# Fitting an antibody to a Eubacteriales cytoplasmic protein

The starting design is an antibody Fv whose VH CDR-H3 loop lies along a strand of its target, a cytoplasmic protein from Eubacteriales (possibly just one domain of it). Other loops grip the surrounding surface.

Target sequence: MKIKDLLPIGSIVRLQNGQKRLMITGVLQSKEDELDKQYDYLGILYPEGHIGGDFQYLFNHEDIDEIVFRGYEDQERQVFLNKLVGLYHQ

Starting design: VH: EVQLLESGGGLVQPGGSLRLSCAASGFIFDVLSMSWVRQAPGKGLEWVSTISYDGKNTYDAESVKGRFTISRDNSKNTLYLQMNSLRAEDTAVYYCAKNTDIDGARRLSSTDEPWGQGTLVTVSS VL: QSALTQPRSVSGSPGQSVTISCTGTRSDFGDRASLSWYQQHPGKAPKVIIYDASHRLSGVPDRFSGSKSGNTASLTISGLQAEDEADYYCSAFGRGVSLFGGGTKVTVL

Modelled complex:
């Protein structure tokens, strides 16, 4: 997946075969003990938000069935994405 | 501090009915799917039924489909299993379990995945 | 009927390693399925010791390790201790369905 196609943080999604919605809180994340396996997104439960460390979910863009809400985007975000493109070589 | 307490088991004749309950505490009940899993004496674990966090979706093992109905009352933090047309092969300890996983996702971490101690159902003439 | 295949029993002496295999079909172990291992001592409820194939729950000794390759998951107990004598079950969750293996009895000689 190209970095420029990542959903903004704050986006609300539902995954394939899932019913509970998630809010995206991070991008390009790995488990601390599995740094060679990167996921497109980290999400938390919607609407509850952050309710504990056990309720943080890693997934990929291809796992998304429905984009319920696309999060906020502005120039500051675009600058961040361009920086990520440089760090990860697309 | 997650606690699951099953109740409602007992001795019942074939063809009879029982309703199991599972009281949940120490976590936010209505954000998680829940399952019943049973274990016949001397046998392995067998999944019975699962219900989504909001109660709108249910999934049943083929061996119980049409006879058992899973339900939940989110205002009371309670999971239920209505068992009808009971058979001798339904004799088992019935466990309640929370499902912290979301299909297609991987949890970043996990610290607490307890099951209850179970409730015994004996189906005998 | 078990959907996942495990050996009926394994045994080892204290300090040795034992490995329990868990084999399913491709559909059982697809990229989206969540894989767990449970430990059950006699007369006790099962408890999860491994989630997501390889990650220990908090408080589980690091002599327990899990892995998955293709359609086979493995649980390894290194440095076997008497208290590890128990039944062990693999489980795969996906699409609202949980699959369990038939269970493996670990005996410490």
């Amino acid at each position: 997946m190209k970095i420029k196609d990542l959903l903004p943080i704050g986006s609300i999604v539902r995954l394939q075969n899932g019913q509970k919605r998630l809010m995206i809180t991070g991008v390009l994340q790995s488990k601390e003990d599995e740094l060679d396996k990167q996921y497109d997104y980290l999400g938390i439960l919607y609407p509850e938000g952050h309710i504990g460390g056990d309720f943080q979910y890693l997934f990929n863009h291809e796992d998304i069935d429905e984009i319920v809400f696309r999060g906020y985007e502005d120039q500051e975000r675009q600058v961040f994405l361009n920086k990520l493109v440089g760090l990860y070589h697309q | 501090e997650v606690q699951l307490l099953e109740s409602g088991g007992g001795l019942v004749q074939p063809g009879g009915s029982l309703r199991l309950s599972c009281a949940a505490s120490g976590f936010i009940f209505d954000v998680l799917s829940m399952s019943w899993v049973r274990q016949a004496p001397g046998k392995g674990l067998e999944w019975v039924s699962t219900i989504s966090y909001d109660g709108k979706n249910t999934y049943d093992a083929e061996s119980v489909k049409g006879r058992f109905t899973i339900s939940r009352d989110n205002s009371k933090n309670t999971l239920y299993l209505q068992m009808n047309s009971l058979r001798a092969e339904d004799t088992a300890v019935y466990y309640c379990a929370k499902n912290t996983d979301i299909d297609g996702a991987r949890r970043l971490s996990s610290t607490d995945e307890p099951w209850g101690q179970g409730t015994l159902v004996t189906v005998s003439s | 009927q078990s959907a996942l295949t495990q050996p009926r029993s394994v045994s080892g002496s204290p300090g040795q390693s034992v490995t329990i295999s868990c084999t399913g079909t491709r559909s059982d172990f697809g990229d989206r399925a969540s894989l767990s291992w449970y430990q059950q001592h006699p007369g006790k409820a099962p408890k999860v010791i491994i989630y997501d194939a390889s990650h220990r729950l908090s408080g589980v000794p690091d002599r327990f390790s899990g892995s998955k390759s293709g359609n086979t998951a493995s649980l390894t107990i290194s440095g076997l201790q008497a208290e590890d004598e128990a039944d062990y079950y693999c489980s795969a969750f996906g699409r609202g369905v949980s699959l369990f293996g038939g269970g493996t009895k670990v005996t410490v000689l």

All structures and binding effects here are inferred by computation, not observed. Numbering is sequential along each chain. Antibody residues are marked VH or VL, and unmarked residues belong to the target.

CDR-H3 pairs its backbone with Gln56 and Leu58 and packs against Tyr57. CDR-H1 covers Leu45, Ile51 and Phe55, while CDR-H2 meets Gln19 and Lys20. VL reaches Asn17, Asp63 and the loop around Lys31. Each round mutates the incumbent, the best design so far.

## Around Asp54 and the Asn17–Lys20 loop

What do the conservative mutations VH S110A and VL R95K do? Predicted affinity is higher, and both are kept. VH position 110 still only grazes Asp54, and VL Lys95 rests on Asn17 as arginine did. VH Ser109 gains a hydrogen bond to Asp54, which may outweigh the approach of VH Glu113 to that like charge.

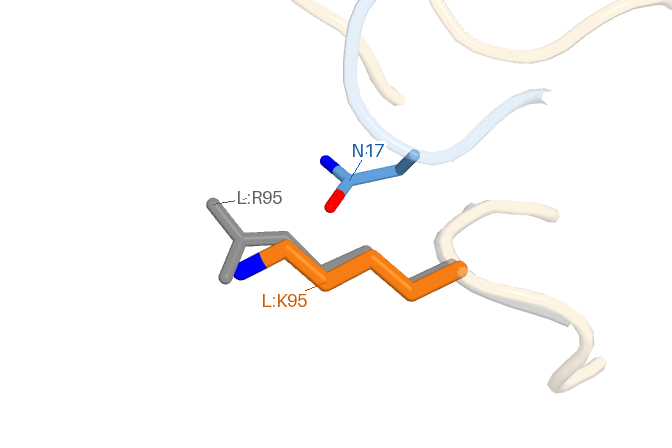
VL R95K beside Asn17, with the old side chain gray, the new one orange and target residues blue. These views use one predicted model apiece and draw its polar contacts as dashes; the text follows the consensus of the predictions, so the two can differ.

How do VH Y53K, VH G104S and VL S54T fare? They are predicted to be severely damaging, and the complex cannot be placed reliably. Of the replaced residues, only VH Tyr53 has substantial contacts, with Gln19 and Lys20. Trading its ring for a positive charge beside Lys20 is a plausible cause.

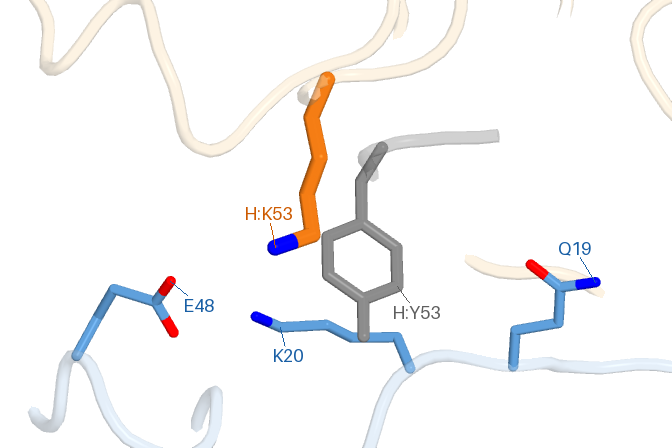
VH Y53K with Gln19, Lys20 and Glu48.

What about VH I28Y, VH D103P and VL G96N? This trio is predicted to be advantageous and joins the incumbent. VH Tyr28 keeps the contact with Ile51, and VH Pro103 touches Gly18 as well as Asn17. VL Asn96 hydrogen-bonds to the Asn17 backbone, which glycine did not, and VL Arg32 bonds to the Glu62 backbone. Proline may also stiffen CDR-H3, but the credit cannot be divided.

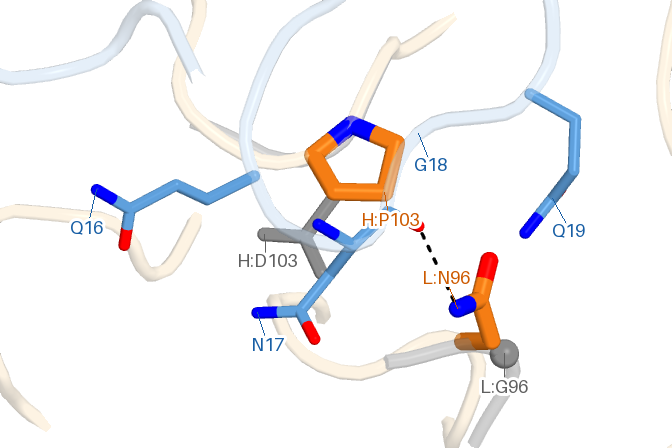
VH D103P and VL G96N against the loop from Gln16 to Gln19.

## CDR-H3 and the Gln56–Leu58 strand

Is there room for VH Y53D, P103H and A105M with VL G94Y? Predicted affinity is far lower, with no dependable binding mode. The ring over Gln19 and Lys20 is gone again, and larger side chains may crowd Asn17 and Tyr57, where small ones sit in the incumbent.

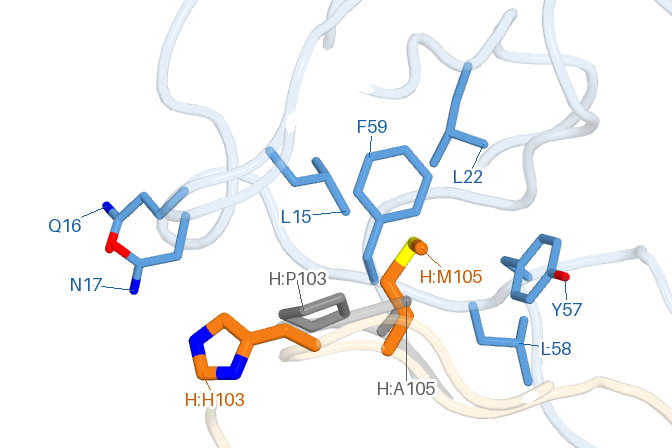
VH A105M and P103H near Leu15, Asn17 and Tyr57.

What happens with VH L32F, A105L and L108A? The set is predicted to be highly damaging and yields no trustworthy complex. Residues facing Phe55 and Tyr57 grow, while VH position 108 loses the side chain that covers Lys31, Gln56 and Leu58. Either crowding or lost packing could be responsible.

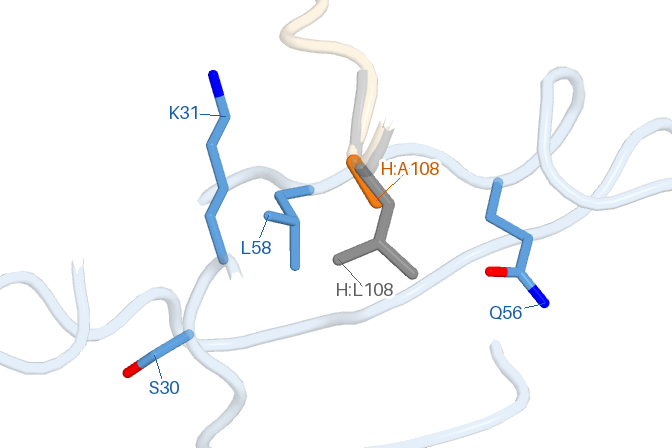
VH L108A near Lys31, Gln56 and Leu58.

How does the loop take VH L108F, S109D and A110S? Predicted affinity drops sharply. VH Phe108 preserves the backbone pairing with Gln56 and reaches Leu42, though it leaves Lys31. VH Asp109 forfeits serine's hydrogen bonds to Gly53 and Asp54, and an acid beside Asp54 is a likely liability.

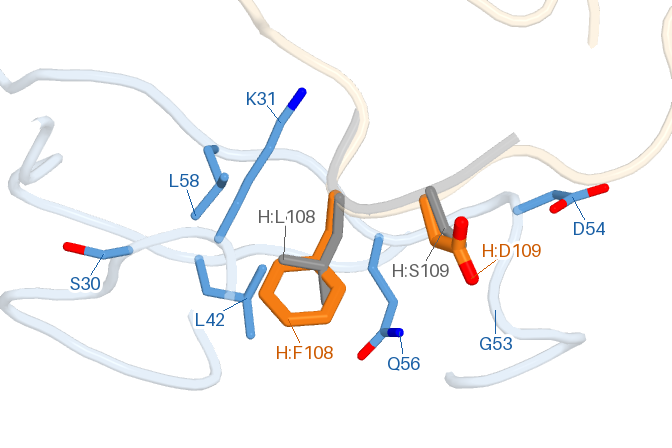
VH L108F and S109D with Leu42, Asp54, Gln56 and Leu58.

What follows from VH Y53W, I102V, G104A and R106V? Predicted affinity is higher, and all four are carried forward. VH Trp53 keeps a ring on Gln19 and Lys20. VH Val102 adds Leu15 to its contacts with Leu22 and Tyr57, and VH Ala104 also settles on Leu15. VH Val106 retains arginine's Tyr39 packing and Leu58 backbone bond.

Nearby, VH Val31 gains Ile51 and Phe55, and VH Asp101 meets Lys20, although some packing on Gln19 and Phe55 is lost elsewhere. A closer hydrophobic fit may explain the net gain.

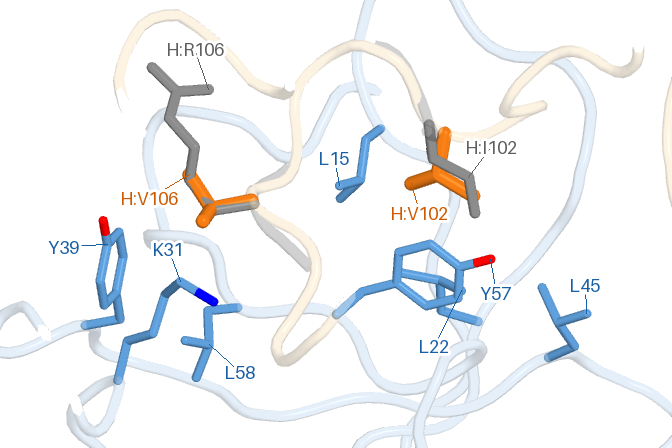
VH R106V and I102V among Leu15, Leu22, Tyr39, Tyr57 and Leu58.

## CDR-H2 over Gln19 and Lys20

What is the effect of VH W53P with T100I? The pair is predicted to be very damaging. VH Ile100 packs on Tyr57, which threonine only brushes, but VH Pro53 loses Gln19 and Lys20, and VH Asp101 leaves Lys20. The ring seems to matter more than the new contact.

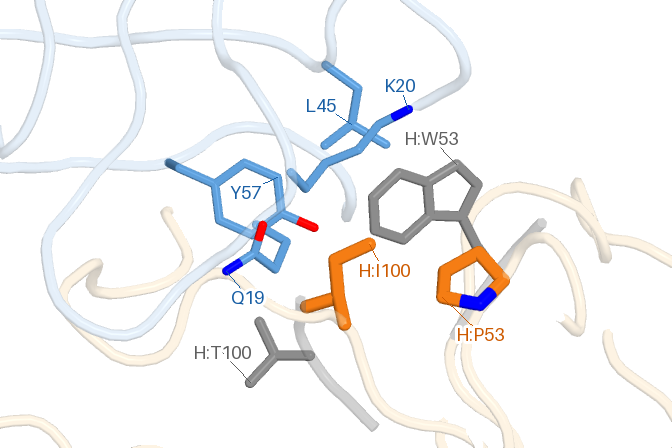
VH W53P and T100I with Gln19, Lys20 and Tyr57.

And VH W53E with N57S? Predicted affinity is lower. Glutamate might be expected to pair with Lys20, yet it hardly reaches it, and the shorter VH Ser57 loses asparagine's hydrogen bond to Gln19. Opposite charge appears to be a poor substitute for a broad ring here.

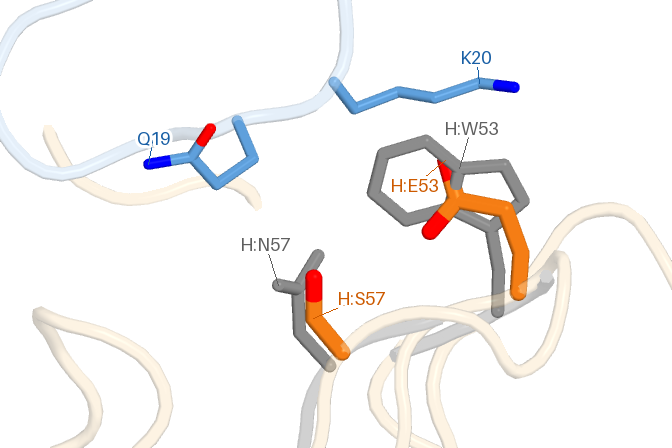
VH W53E and N57S beside Gln19 and Lys20.

## The VL contacts and their VH neighbours

Where do VH P103F, VH L108P and VL R32M lead? Predicted affinity is much lower, and no reliable arrangement emerges. Proline lacks the backbone NH used in strand pairing, and methionine cannot reproduce the salt bridge from VL Arg32 to Asp63. Phenylalanine may also be too bulky beside Asn17.

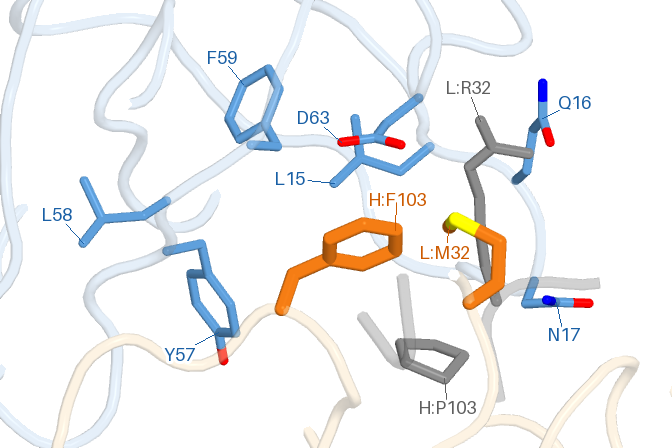
VL R32M and VH P103F near Gln16, Asn17 and Asp63.

How does the interface respond to VH Y59D, VH A105P and VL H55Y? The combination is predicted to be strongly damaging. VH Asp59 loses tyrosine's hydrogen bond to Gln19, and VL Tyr55 bonds to Glu34 instead of Asp33. VH Pro105 trades Tyr57 for Tyr39, Leu58 and Phe59, while VH Val102 and Ala104 leave Leu15, suggesting a displaced loop.

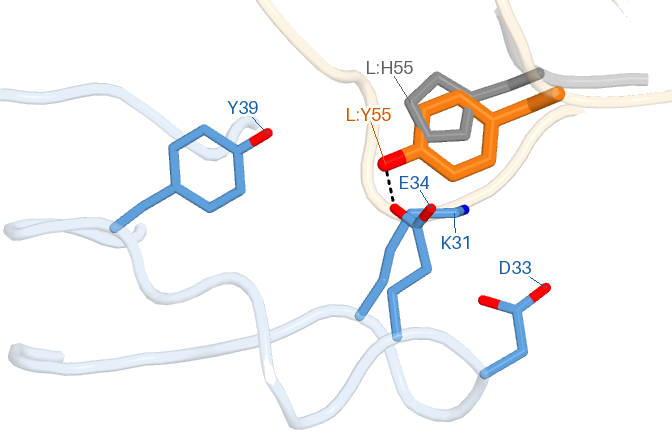
VL H55Y with Lys31, Asp33 and Glu34.

What comes of VH S52R and VL D31Y? They are predicted to be tolerated, with about the same affinity, so the incumbent stands. VH Arg52 adds a hydrogen bond to Gln19 without evident benefit. VL position 31 bonds to Asn17 through its backbone, which tyrosine does as readily as aspartate.

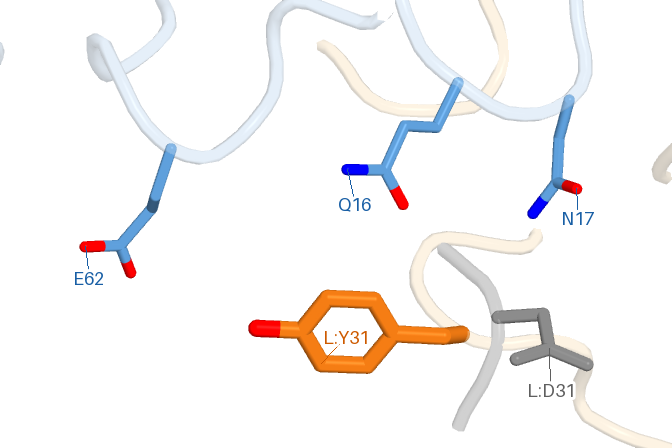
VL D31Y near Gln16, Asn17 and Glu62.

Do VH T100S and VL Y51K make a difference? Predicted affinity is lower. VH position 100 skims Tyr57 either way, but the framework residue VL Tyr51 hydrogen-bonds to Lys31, and lysine does not. The backbone bonds from VH Arg107 and Leu108 to Lys31 also vanish, so the tyrosine may hold that side chain in place.

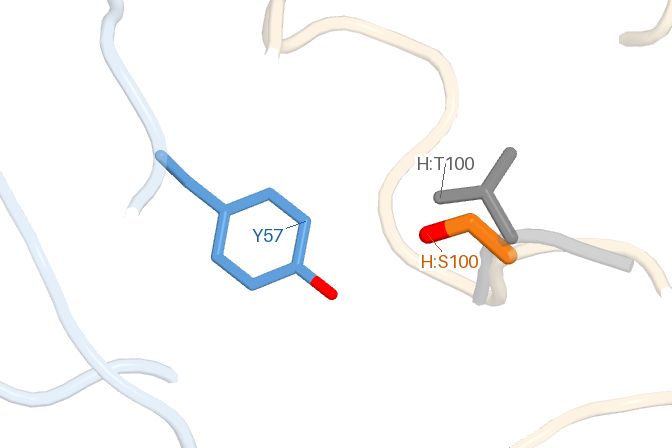
VH T100S beside Tyr57.

What of VH S52T with VL R32F, Y51W and K95N? This set is predicted to be damaging. VL Phe32 and Asn95 both hydrogen-bond to Asn17, and VH Thr52 brushes Gln19. However, the Asp63 salt bridge disappears and VL Trp51 cannot keep the bond to Lys31, losses that probably outweigh the gains.

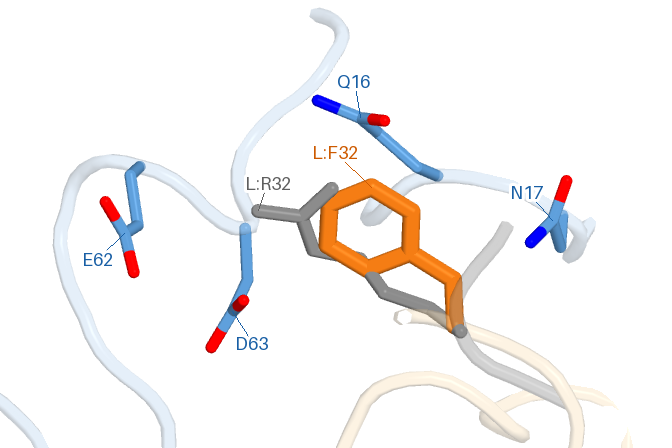
VL R32F with Gln16, Asn17, Glu62 and Asp63.

## CDR-H1 and the length of CDR-H3

How do VH V31T, VH T111Y and VL R32Q compare with the incumbent? Predicted affinity falls a long way. The more polar VH Thr31 loses Leu45 and Phe55, VH Tyr111 gives up threonine's bonds to Asp54, and VL Gln32 leaves Gln16, Glu62 and Asp63. Separate patches weaken together, so no single mutation can be blamed.

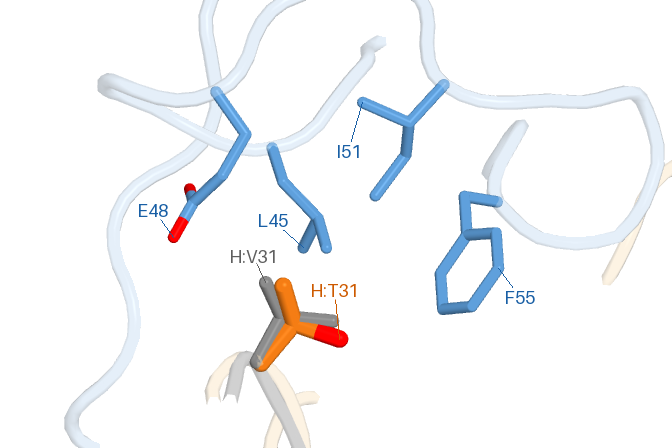
VH V31T facing Leu45, Glu48, Ile51 and Phe55.

What do the polar mutations VH A104S, V106T and L108D bring? They are predicted to be damaging, despite new hydrogen bonds to the Gln16 backbone, Tyr39 and Gln56, respectively. Backbone pairing survives, but VH Asp108 loses leucine's packing on Leu58. The new bonds may not repay the cost of stripping water from these groups.

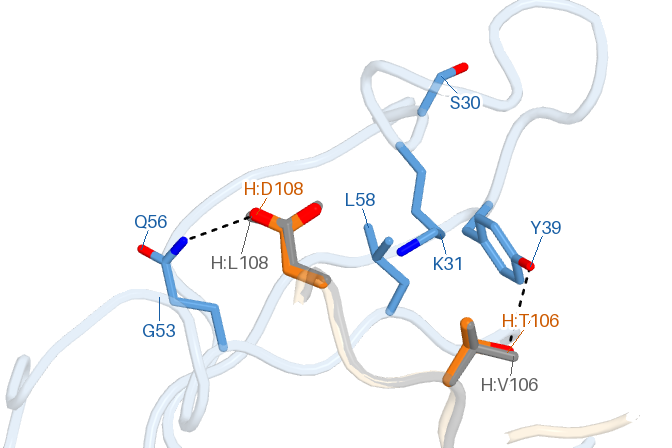
VH L108D and V106T with Lys31, Tyr39, Gln56 and Leu58.

What changes with VH Y28L, VH P103G and VL Y51F? Predicted affinity is lower. VH Leu28 still covers Ile51, but VL Phe51 lacks the hydroxyl that bonds to Lys31, and VH Gly103 barely meets Asn17. VH Asp101 gains backbone bonds to Gln19 and Lys20 while VH Val102 and Ala104 leave Leu15, perhaps because glycine lets the loop shift.

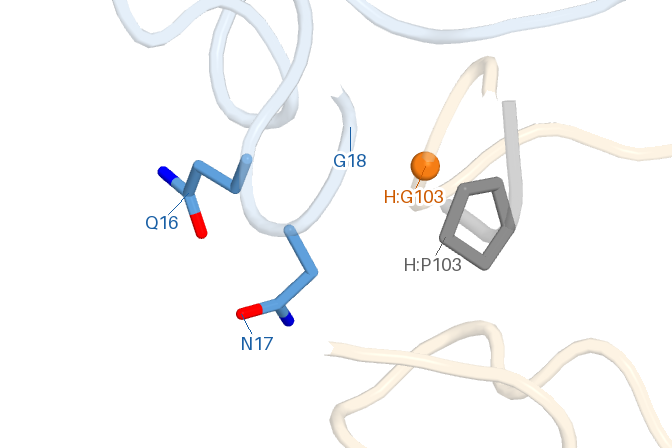
VH P103G beside Gln16, Asn17 and Gly18.

## The whole interface

The best design carries VH I28Y, Y53W, I102V, D103P, G104A, R106V and S110A, with VL R95K and G96N. Its interface is confidently modelled, and its predicted affinity is far higher than at the start.

Final design: VH: EVQLLESGGGLVQPGGSLRLSCAASGFYFDVLSMSWVRQAPGKGLEWVSTISWDGKNTYDAESVKGRFTISRDNSKNTLYLQMNSLRAEDTAVYYCAKNTDVPAAVRLSATDEPWGQGTLVTVSS VL: QSALTQPRSVSGSPGQSVTISCTGTRSDFGDRASLSWYQQHPGKAPKVIIYDASHRLSGVPDRFSGSKSGNTASLTISGLQAEDEADYYCSAFGKNVSLFGGGTKVTVL

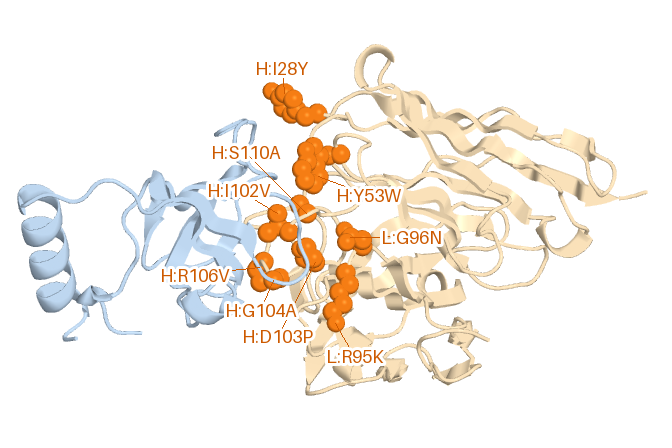
The final complex, with the target pale blue, the binder pale orange and side chains that differ from the start as orange spheres.

Since mutations came in groups, single-position preferences remain inferences. The predictions favor a CDR-H3 that pairs its backbone with Gln56 and Leu58 and offers compact, nonpolar side chains to Leu15, Leu22, Tyr39 and Tyr57: VH Val102, Ala104, Ala105 and Val106. VH Pro103 suits Asn17, and VH Leu108 covers Leu58. Alongside, they favor VH Val31 on Leu45, Ile51 and Phe55, and an aromatic ring at VH position 53 over Gln19 and Lys20.

At the polar edges, they favor the small hydroxyl side chains of VH Ser109 and Thr111 for Asp54, and VH Asn57 and Tyr59 for Gln19. VL Tyr51 supplies a hydroxyl for Lys31, and VL Arg32 a positive charge for Asp63.

They weigh against bulk at VH positions 103 and 105, charge or proline at VH positions 53 and 108, and an acid beside Asp54. Extra hydrogen bonds are not favored when they come at the expense of hydrophobic packing.